Target, a DUF4371 domain-containing protein: MLDLALNSDFSVFLDESGDLASVSGREEFEQAVVILLTELMRNSAIGEFDETTIKQKLKLEASRVARRHDYLSSVDGIEVSPHDSDPHKYVLRINYKSNHVFEEAISE

Starting antibody Fv: VH: EVQLVESGGGLVQPGGSLRLSCAASGFTFSINAMHWVRQAPGKGLEWVAYIRSSTGFRSYADSVKGRFTISADTSKNTAYLQMNSLRAEDTAVYYCAREDDDKYDNFALAYWGQGTLVTVSS VL: DIQMTQSPSSLSASVGDRVTITCRASQSIYDFLAWYQQKPGKAPKLLIYSASSLQSGVPSRFSGSGSGTDFTLTISSLQPEDFATYYCQQVYSIDGTFGQGTKVEIK

In silico complex, binder last:
Amino acid sequence: MLDLALNSDFSVFLDESGDLASVSGREEFEQAVVILLTELMRNSAIGEFDETTIKQKLKLEASRVARRHDYLSSVDGIEVSPHDSDPHKYVLRINYKSNHVFEEAISE
Amino acid sequence: EVQLVESGGGLVQPGGSLRLSCAASGFTFSINAMHWVRQAPGKGLEWVAYIRSSTGFRSYADSVKGRFTISADTSKNTAYLQMNSLRAEDTAVYYCAREDDDKYDNFALAYWGQGTLVTVSS
Amino acid sequence: DIQMTQSPSSLSASVGDRVTITCRASQSIYDFLAWYQQKPGKAPKLLIYSASSLQSGVPSRFSGSGSGTDFTLTISSLQPEDFATYYCQQVYSIDGTFGQGTKVEIK
């Protein structure tokens, strides 16, 4: 299963062969989580909630993506925490049972 | 309109094999997953197996691992359950079922076939 | 493995009664909970998905509530066609564990 690969600003780009770059498998799952959480953070209604509610909402939605992509059994946990130095950012952390860790900053 | 039709059930001796088919019509395989769920006579529902045909991802209940194999033929819009080394406790009505293809957060089984009876008896 | 405990195992009720069936998960499953109705000799029919969302074509007398570990299916005014067995299912993990069922019978 393939999808278009995106830069951090969600633009597309070309691979080494000059074709549109793509993602599959784990990278596709991780990209889908980042896109969804970024869209949720951009929603103006999210600012109406406290930090605990925001974290719970983001974690729930990331878990739905994991279930949809058949990755829920492959992860130990999905965590979302406030960014240490930027109050407008959160850090998504996906811990895999393989001991691989994916980490990405999510901003409005 | 979505329809699922199971076939291939019947009477088989312990240790025997049987292959069930689930023919689907009225939808695509893109992101919808196929499940097998069974129900022993007078008992509740038990999940058996899952396949996502687009990726080939498969999962099985512990009670059937190593004995049952789920597969799909997308050109025929059909899923299969190969059942080997059958035991008396495998006696059940076997349903194929599918998640809704358009619901982002709905993993519930929206579509069910009529079921096919498998009887494992000496 | 996520265990689903459904209560009661059976109940007797009259047409017009309010019926409540509960389901408890052994761990949090958020709102990943479905409810099904099954009549004798028929396949299960989806009633409620995502704990509280009504499936298309299901009468509004059916409702679901709960999140986390404790869930409830309610039939606000029981009709003759509602005498059936009801199952909850966690859909959080792929192995989709069902409760043992609740048989709703005519009193």
């Amino acid at each position: 299963m393939l999808d278009l690969a995106l830069n951090s600003d969600f633009s597309v780009f070309l691979d080494e062969s000059g074709d549109l770059a793509s993602v599959s498998g784990r990278e596709e799952f991780e990209q889908a989580v980042v896109i969804l959480l970024t869209e949720l953070m951009r929603n103006s209604a999210i600012g109406e909630f406290d930090e605990t509610t925001i974290k719970q909402k983001l974690k729930l939605e990331a878990s739905r993506v994991a279930r949809r992509h058949d990755y829920l059994s492959s992860v130990d946990g999905i965590e979302v925490s406030p960014h240490d130095s930027d109050p407008h950012k959160y850090v998504l952390r996906i811990n895999y049972k393989s001991n691989h860790v994916f980490e990405e900053a999510i901003s409005e | 309109e979505v329809q699922l039709v199971e076939s291939g059930g019947g009477l088989v001796q312990p240790g025997g094999s049987l292959r069930l088919s689930c023919a689907a019509s009225g939808f695509t395989f893109s992101i919808n997953a196929m499940h097998w769920v069974r129900q022993a006579p007078g008992k509740g529902l038990e999940w058996v197996a899952y396949i996502r045909s687009s990726t080939g991802f498969r999962s099985y209940a512990d009670s059937v691992k190593g004995r049952f194999t789920i597969s799909a033929d997308t050109s025929k819009n059909t899923a299969y359950l190969q059942m080997n080394s059958l035991r008396a406790e495998d006696t059940a009505v076997y349903y194929c079922a599918r998640e809704d293809d358009d619901k982002y957060d709905n993993f519930a089984l929206a579509y069910w076939g009529q079921g096919t009876l498998v009887t494992v008896s000496s | 493995d996520i265990q689903m405990t459904q209560s009661p195992s059976s109940l007797s009720a009259s047409v017009g009664d309010r019926v409540t069936i509960t389901c408890r998960a052994s761990q949090s499953i958020y709102d990943f909970l479905a409810w099904y109705q099954q009549k004798p000799g028929k396949a299960p029919k989806l009633l409620i998905y995502s704990a509280s969302s009504l499936q298309s074509g299901v009468p509004s007398r059916f409702s679901g509530s709960g999140s986390g570990t404790d869930f409830t299916l309610t039939i606000s005014s029981l009709q003759p066609e509602d005498f059936a067995t009801y199952y909850c299912q966690q859909v959080y993990s792929i192995d989709g564990t069902f409760g043992q069922g609740t048989k709703v019978e005519i009193k």

The site was a mostly helical patch where three target arginines, R64, R67 and R68, lay among L60, L72 and the loop residue D70. Heavy-chain E99 formed a salt bridge with R67, while heavy-chain F107 and light-chain F32 packed against the arginines. Heavy-chain Y50, R52 and F57 gathered around D70. Numbering runs sequentially along each chain, not by an antibody scheme. All structures and binding effects here were computed, not measured.

In the first step, heavy-chain F107→R was predicted to be highly detrimental to binding. The phenylalanine had rested against target R67 and R68, and the variant could not be placed reliably on the target. Losing that ring while adding a positive charge beside two arginines was a likely cause.

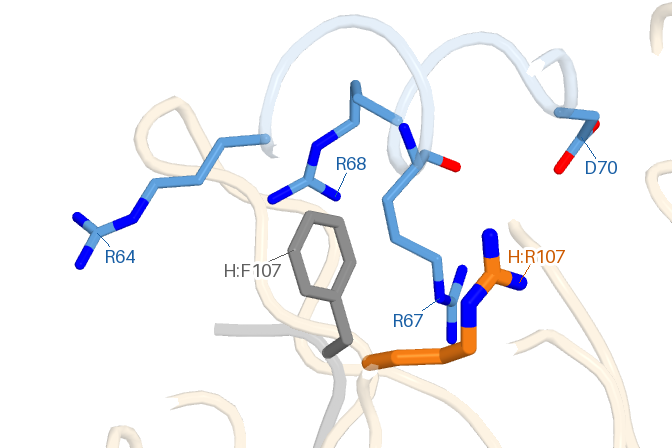
Heavy-chain F107→R overlaid on the earlier pose near target R64, R67, R68 and D70, with the old side chain gray, the new one orange and target residues blue. In every panel, a dashed line is a polar contact in that particular model; a bond that most other predictions lack is treated as absent in the text.

Next came light-chain I94→R, and the computed result was neutral. Isoleucine had packed against target D70. Arginine kept that contact and added a salt bridge, plus hydrogen bonds to the D70 backbone and target S73. The cost of taking charged groups out of water may have offset these additions. I94 stayed.

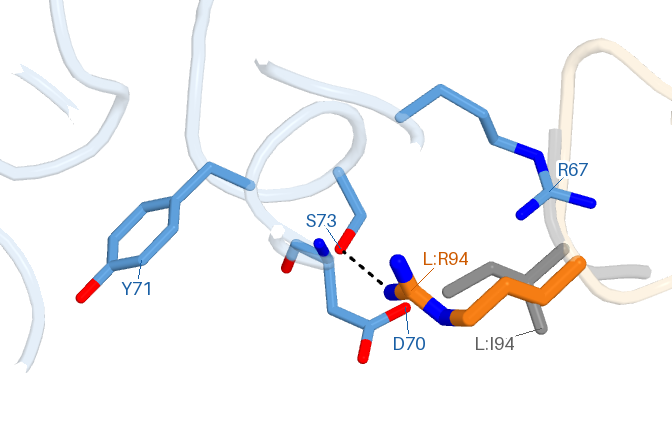
Light-chain I94→R with target R67, D70, Y71 and S73.

Heavy-chain M34→I/D101→E with light-chain Y92→W was a predicted improvement over the running best. In CDR-L3, tryptophan kept the tyrosine's backbone hydrogen bond to target R67 and its packing on L72, and its larger ring also reached S63. Heavy-chain E101 only grazed target R68, where aspartate had made no lasting contact, and position 34 stayed out of the interface. No single mutation could take the credit, and all three were carried forward.

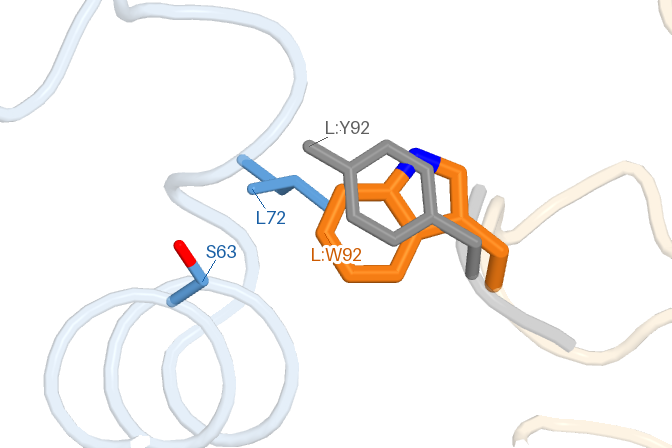
Light-chain Y92→W with target S63 and L72.

The computed verdict on light-chain F32→Q was sharply reduced binding. This CDR-L1 ring had lain against target R64 and R67, and with glutamine no dependable pose emerged. Arginine offers a hydrocarbon stem and a flat charged tip, both of which probably suited an aromatic face better than a flexible amide.

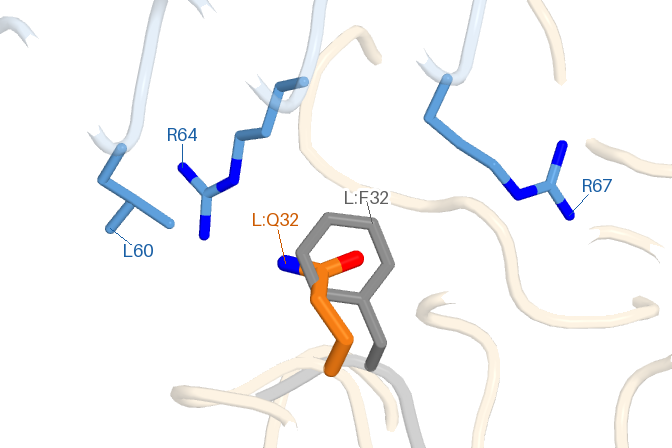
Light-chain F32→Q with target L60, R64 and R67.

Light-chain V91→P gave a better predicted affinity and joined the running best. Both residues hydrogen-bonded to target R67 through the backbone, so proline may have helped by stiffening CDR-L3. The heavy chain also shifted: Y104 and D105 gained hydrogen bonds to target R64, while E99, K103 and N106 lost polar contacts with R68, and R52 came close to that like-charged residue. This mixed exchange did not clearly explain the gain.

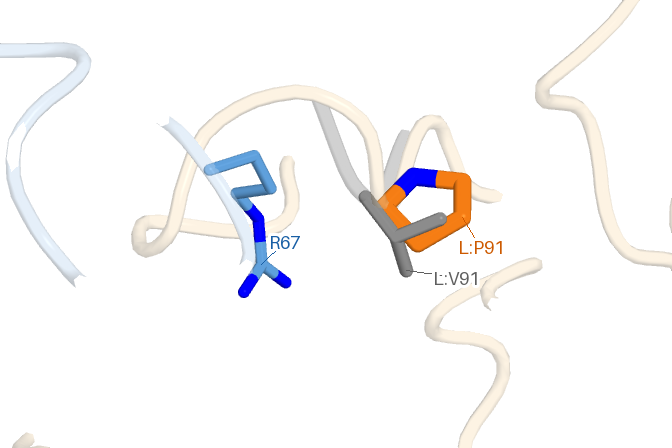
Light-chain V91→P with target R67.

Heavy-chain Y104→S/F107→K with light-chain S93→G was predicted to harm binding severely. Y104 had hydrogen-bonded to target E61 and R64, and F107 had packed against all three arginines. The antibody now adopted a different pose, with heavy-chain K107 bonding to the backbone of target D76. Heavy-chain S104 brushed target L72 and S73, and light-chain position 93 traded a faint contact with R67 for one with K59. The lysine echoed the earlier arginine at 107, though the blame could not be divided.

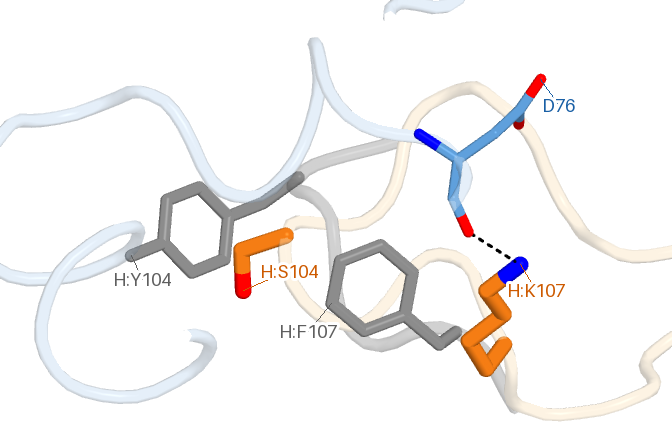
Heavy-chain F107→K/Y104→S near target D76, with the old binder overlaid on the new pose.

For heavy-chain A110→D, the prediction came out neutral. Neither residue at this CDR-H3 position kept contact with the target. Heavy-chain R52 gained packing on target R68, and heavy-chain T55 reached H69 and D70, to no net benefit. The alanine was retained.

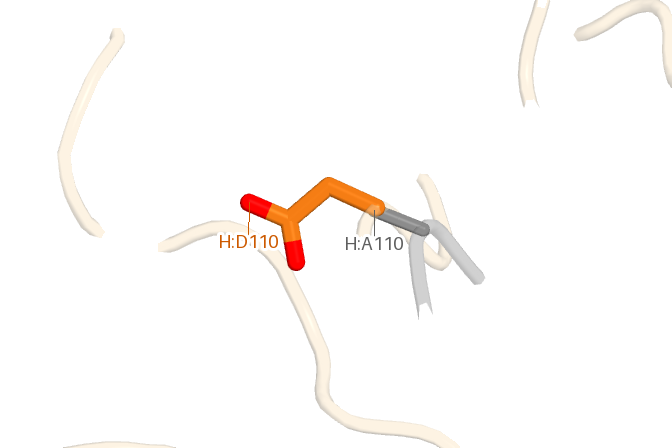
Heavy-chain A110→D, with no target residue close enough to draw.

In terms of modelled binding, light-chain S93→T was an advance on the running best and was kept. Both residues only skimmed target R67, and heavy-chain R52 lost its packing on D70, so the contacts did not account for the result. Threonine's branched side chain may have steadied the loop.

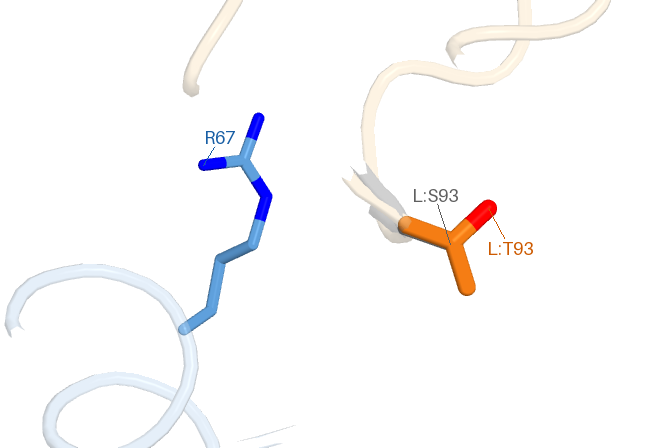
Light-chain S93→T with target R67.

The verdict on heavy-chain F107→M was much weaker predicted binding. Methionine still packed against target R64 and R67 but no longer against R68. Heavy-chain Y104 lost its hydrogen bond to R64, although heavy-chain E99 regained a salt bridge with R68. Since methionine is uncharged, repulsion could not be the whole story at 107, and the ring itself seemed to matter.

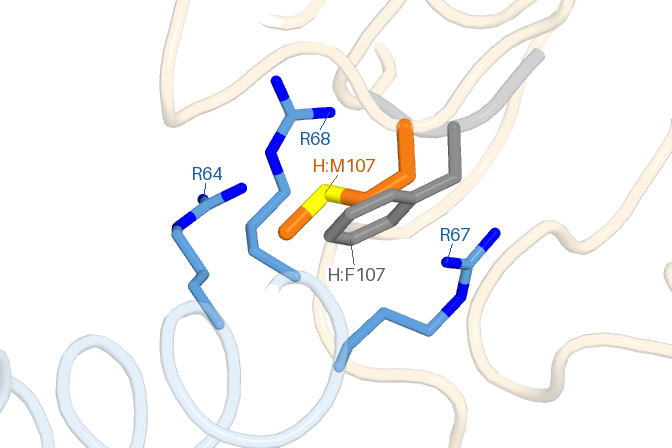
Heavy-chain F107→M with target R64, R67 and R68.

Light-chain P91→V/W92→Y/T93→S, which restored the original CDR-L3, left the computed affinity badly compromised. Tryptophan had packed against target S63, R64 and L72 and hydrogen-bonded to R67 through its backbone, whereas tyrosine made only glancing contacts. Position 91 kept its bond to R67, and 93 stayed marginal. In the heavy chain, S54 lost a backbone hydrogen bond to target M1, E101 its salt bridge with R68, and Y104 its hydrogen bond to E61. Together, the three light-chain residues appeared to help seat both chains.

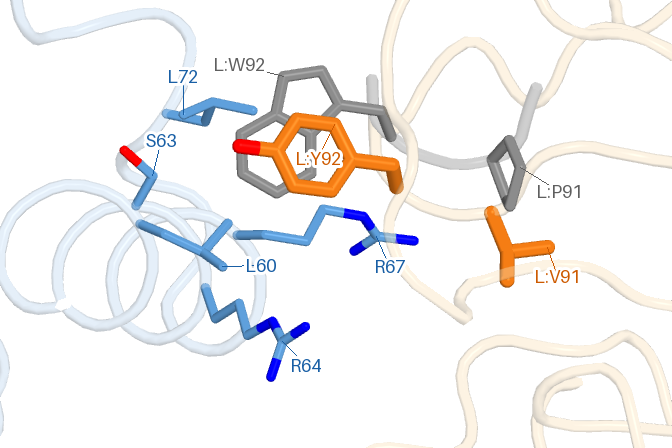
Light-chain W92→Y/P91→V with target L60, S63, R64, R67 and L72.

Heavy-chain S54→E with light-chain F32→M/W92→R was expected to be very damaging to binding. No convincing pose was found. S54 had lain against target M1, F32 against R64, and W92 across S63, R64 and L72. Removing two rings and putting a positive charge near the target's arginines could explain the loss, but none of these mutations was tried alone.

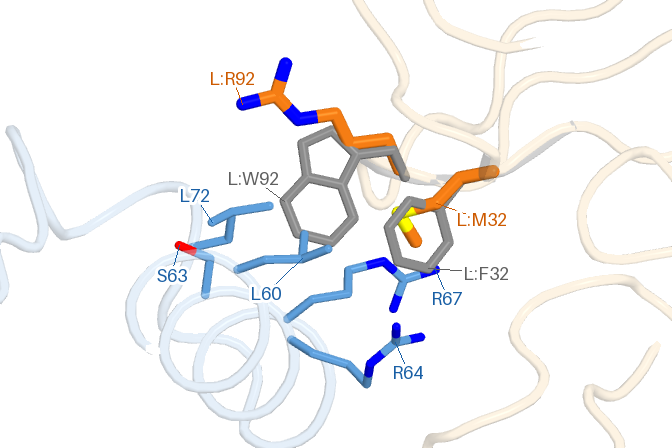
Light-chain W92→R/F32→M overlaid on the earlier pose, with target L60, S63, R64, R67 and L72.

Heavy-chain Y50→E/F57→H/F107→Y brought a large predicted loss. Here too the complex could not be modelled with confidence. Y50 and F57 had both packed against target D70, with Y50 also hydrogen-bonding to it, so glutamate at 50 may have been repelled. Whether tyrosine alone could replace F107 against the arginines remained open.

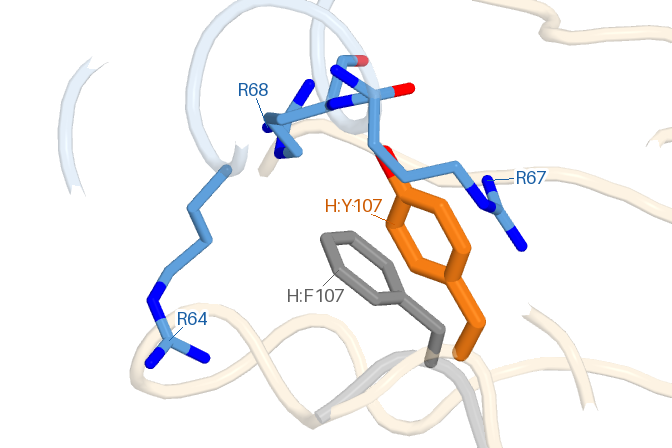
Heavy-chain F107→Y overlaid on the earlier pose, with target R64, R67 and R68.

Heavy-chain Y104→H was neither a gain nor a loss in predicted binding. Tyrosine had hydrogen-bonded to target E61 and R64 and packed against R64, while histidine held no persistent contact. Those interactions apparently contributed little overall. Y104 remained in the running best.

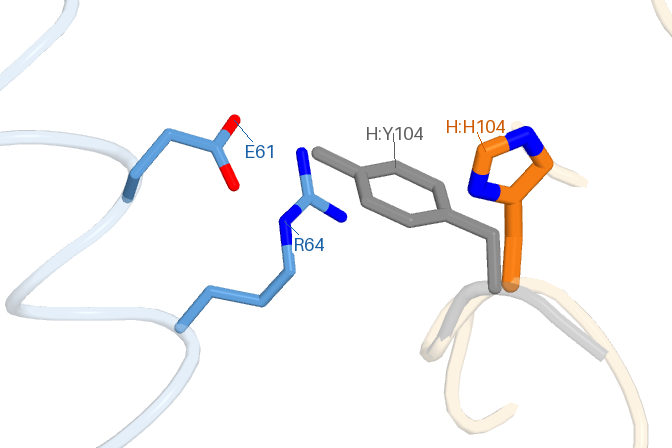
Heavy-chain Y104→H with target E61 and R64.

The modelled verdict on light-chain T93→D was reduced binding. Like threonine, aspartate only brushed target R67, now along with L72, and it formed no salt bridge. Meanwhile heavy-chain E101 lost its packing and salt bridge with target R68. As with serine versus threonine, the effect was probably indirect, perhaps through loop shape.

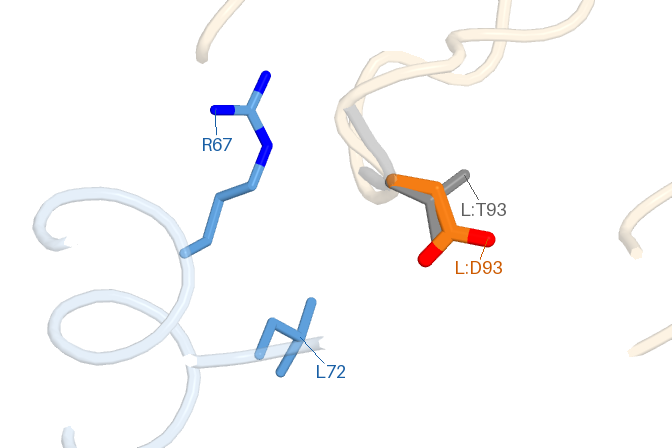
Light-chain T93→D with target R67 and L72.

Introduced into the running best, heavy-chain E99→Q gave a far poorer predicted affinity. Glutamate had formed a salt bridge with target R67, and the variant had no trustworthy pose. Glutamine is nearly the same size but neutral, which pointed to the charge as the essential feature.

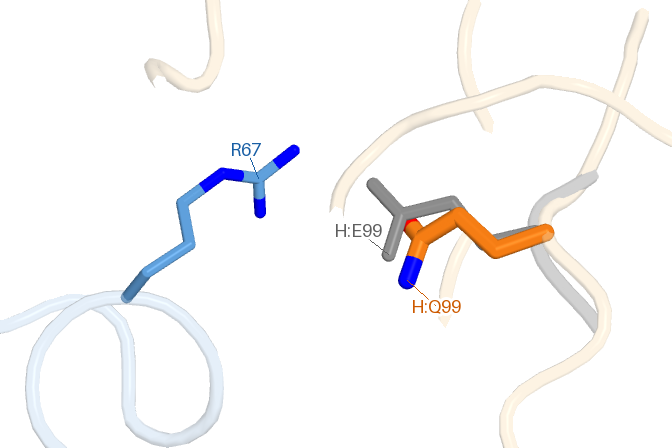
Heavy-chain E99→Q overlaid on the earlier pose, with target R67.

The best design overall carried heavy-chain M34→I/D101→E and light-chain V91→P/Y92→W/S93→T. It was predicted to bind far better than the start, with a confidently modelled interface.

Its sequence: VH: EVQLVESGGGLVQPGGSLRLSCAASGFTFSINAIHWVRQAPGKGLEWVAYIRSSTGFRSYADSVKGRFTISADTSKNTAYLQMNSLRAEDTAVYYCAREDEDKYDNFALAYWGQGTLVTVSS VL: DIQMTQSPSSLSASVGDRVTITCRASQSIYDFLAWYQQKPGKAPKLLIYSASSLQSGVPSRFSGSGSGTDFTLTISSLQPEDFATYYCQQPWTIDGTFGQGTKVEIK

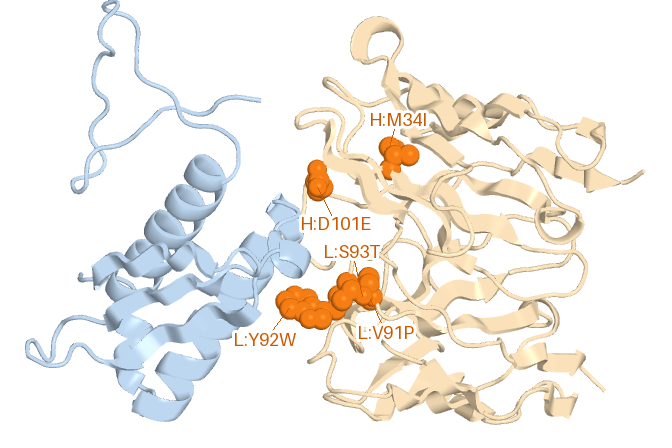
The final complex, with the target pale blue, the binder pale orange and side chains that differ from the start as orange spheres.

The predictions favored meeting this target's R64, R67 and R68 with aromatic rings and well-placed acids. The clearest needs were phenylalanine at heavy-chain 107 and light-chain 32, and a negative charge at heavy-chain 99 facing R67. In the light chain, P91, W92 and T93 were favored as a set, offering backbone hydrogen bonds to R67 and a broad ring over S63, R64 and L72. Heavy-chain E101 and D105 paired with R68, and heavy-chain Y50, R52 and F57 surrounded D70, though their individual worth was not isolated.

The predictions argued against replacing the central rings with flexible or positively charged side chains, neutralizing heavy-chain E99, or putting aspartate at light-chain 93. Light-chain 94 and heavy-chain 104 and 110 tolerated the single changes tried, and extra contacts alone did not guarantee better predicted binding.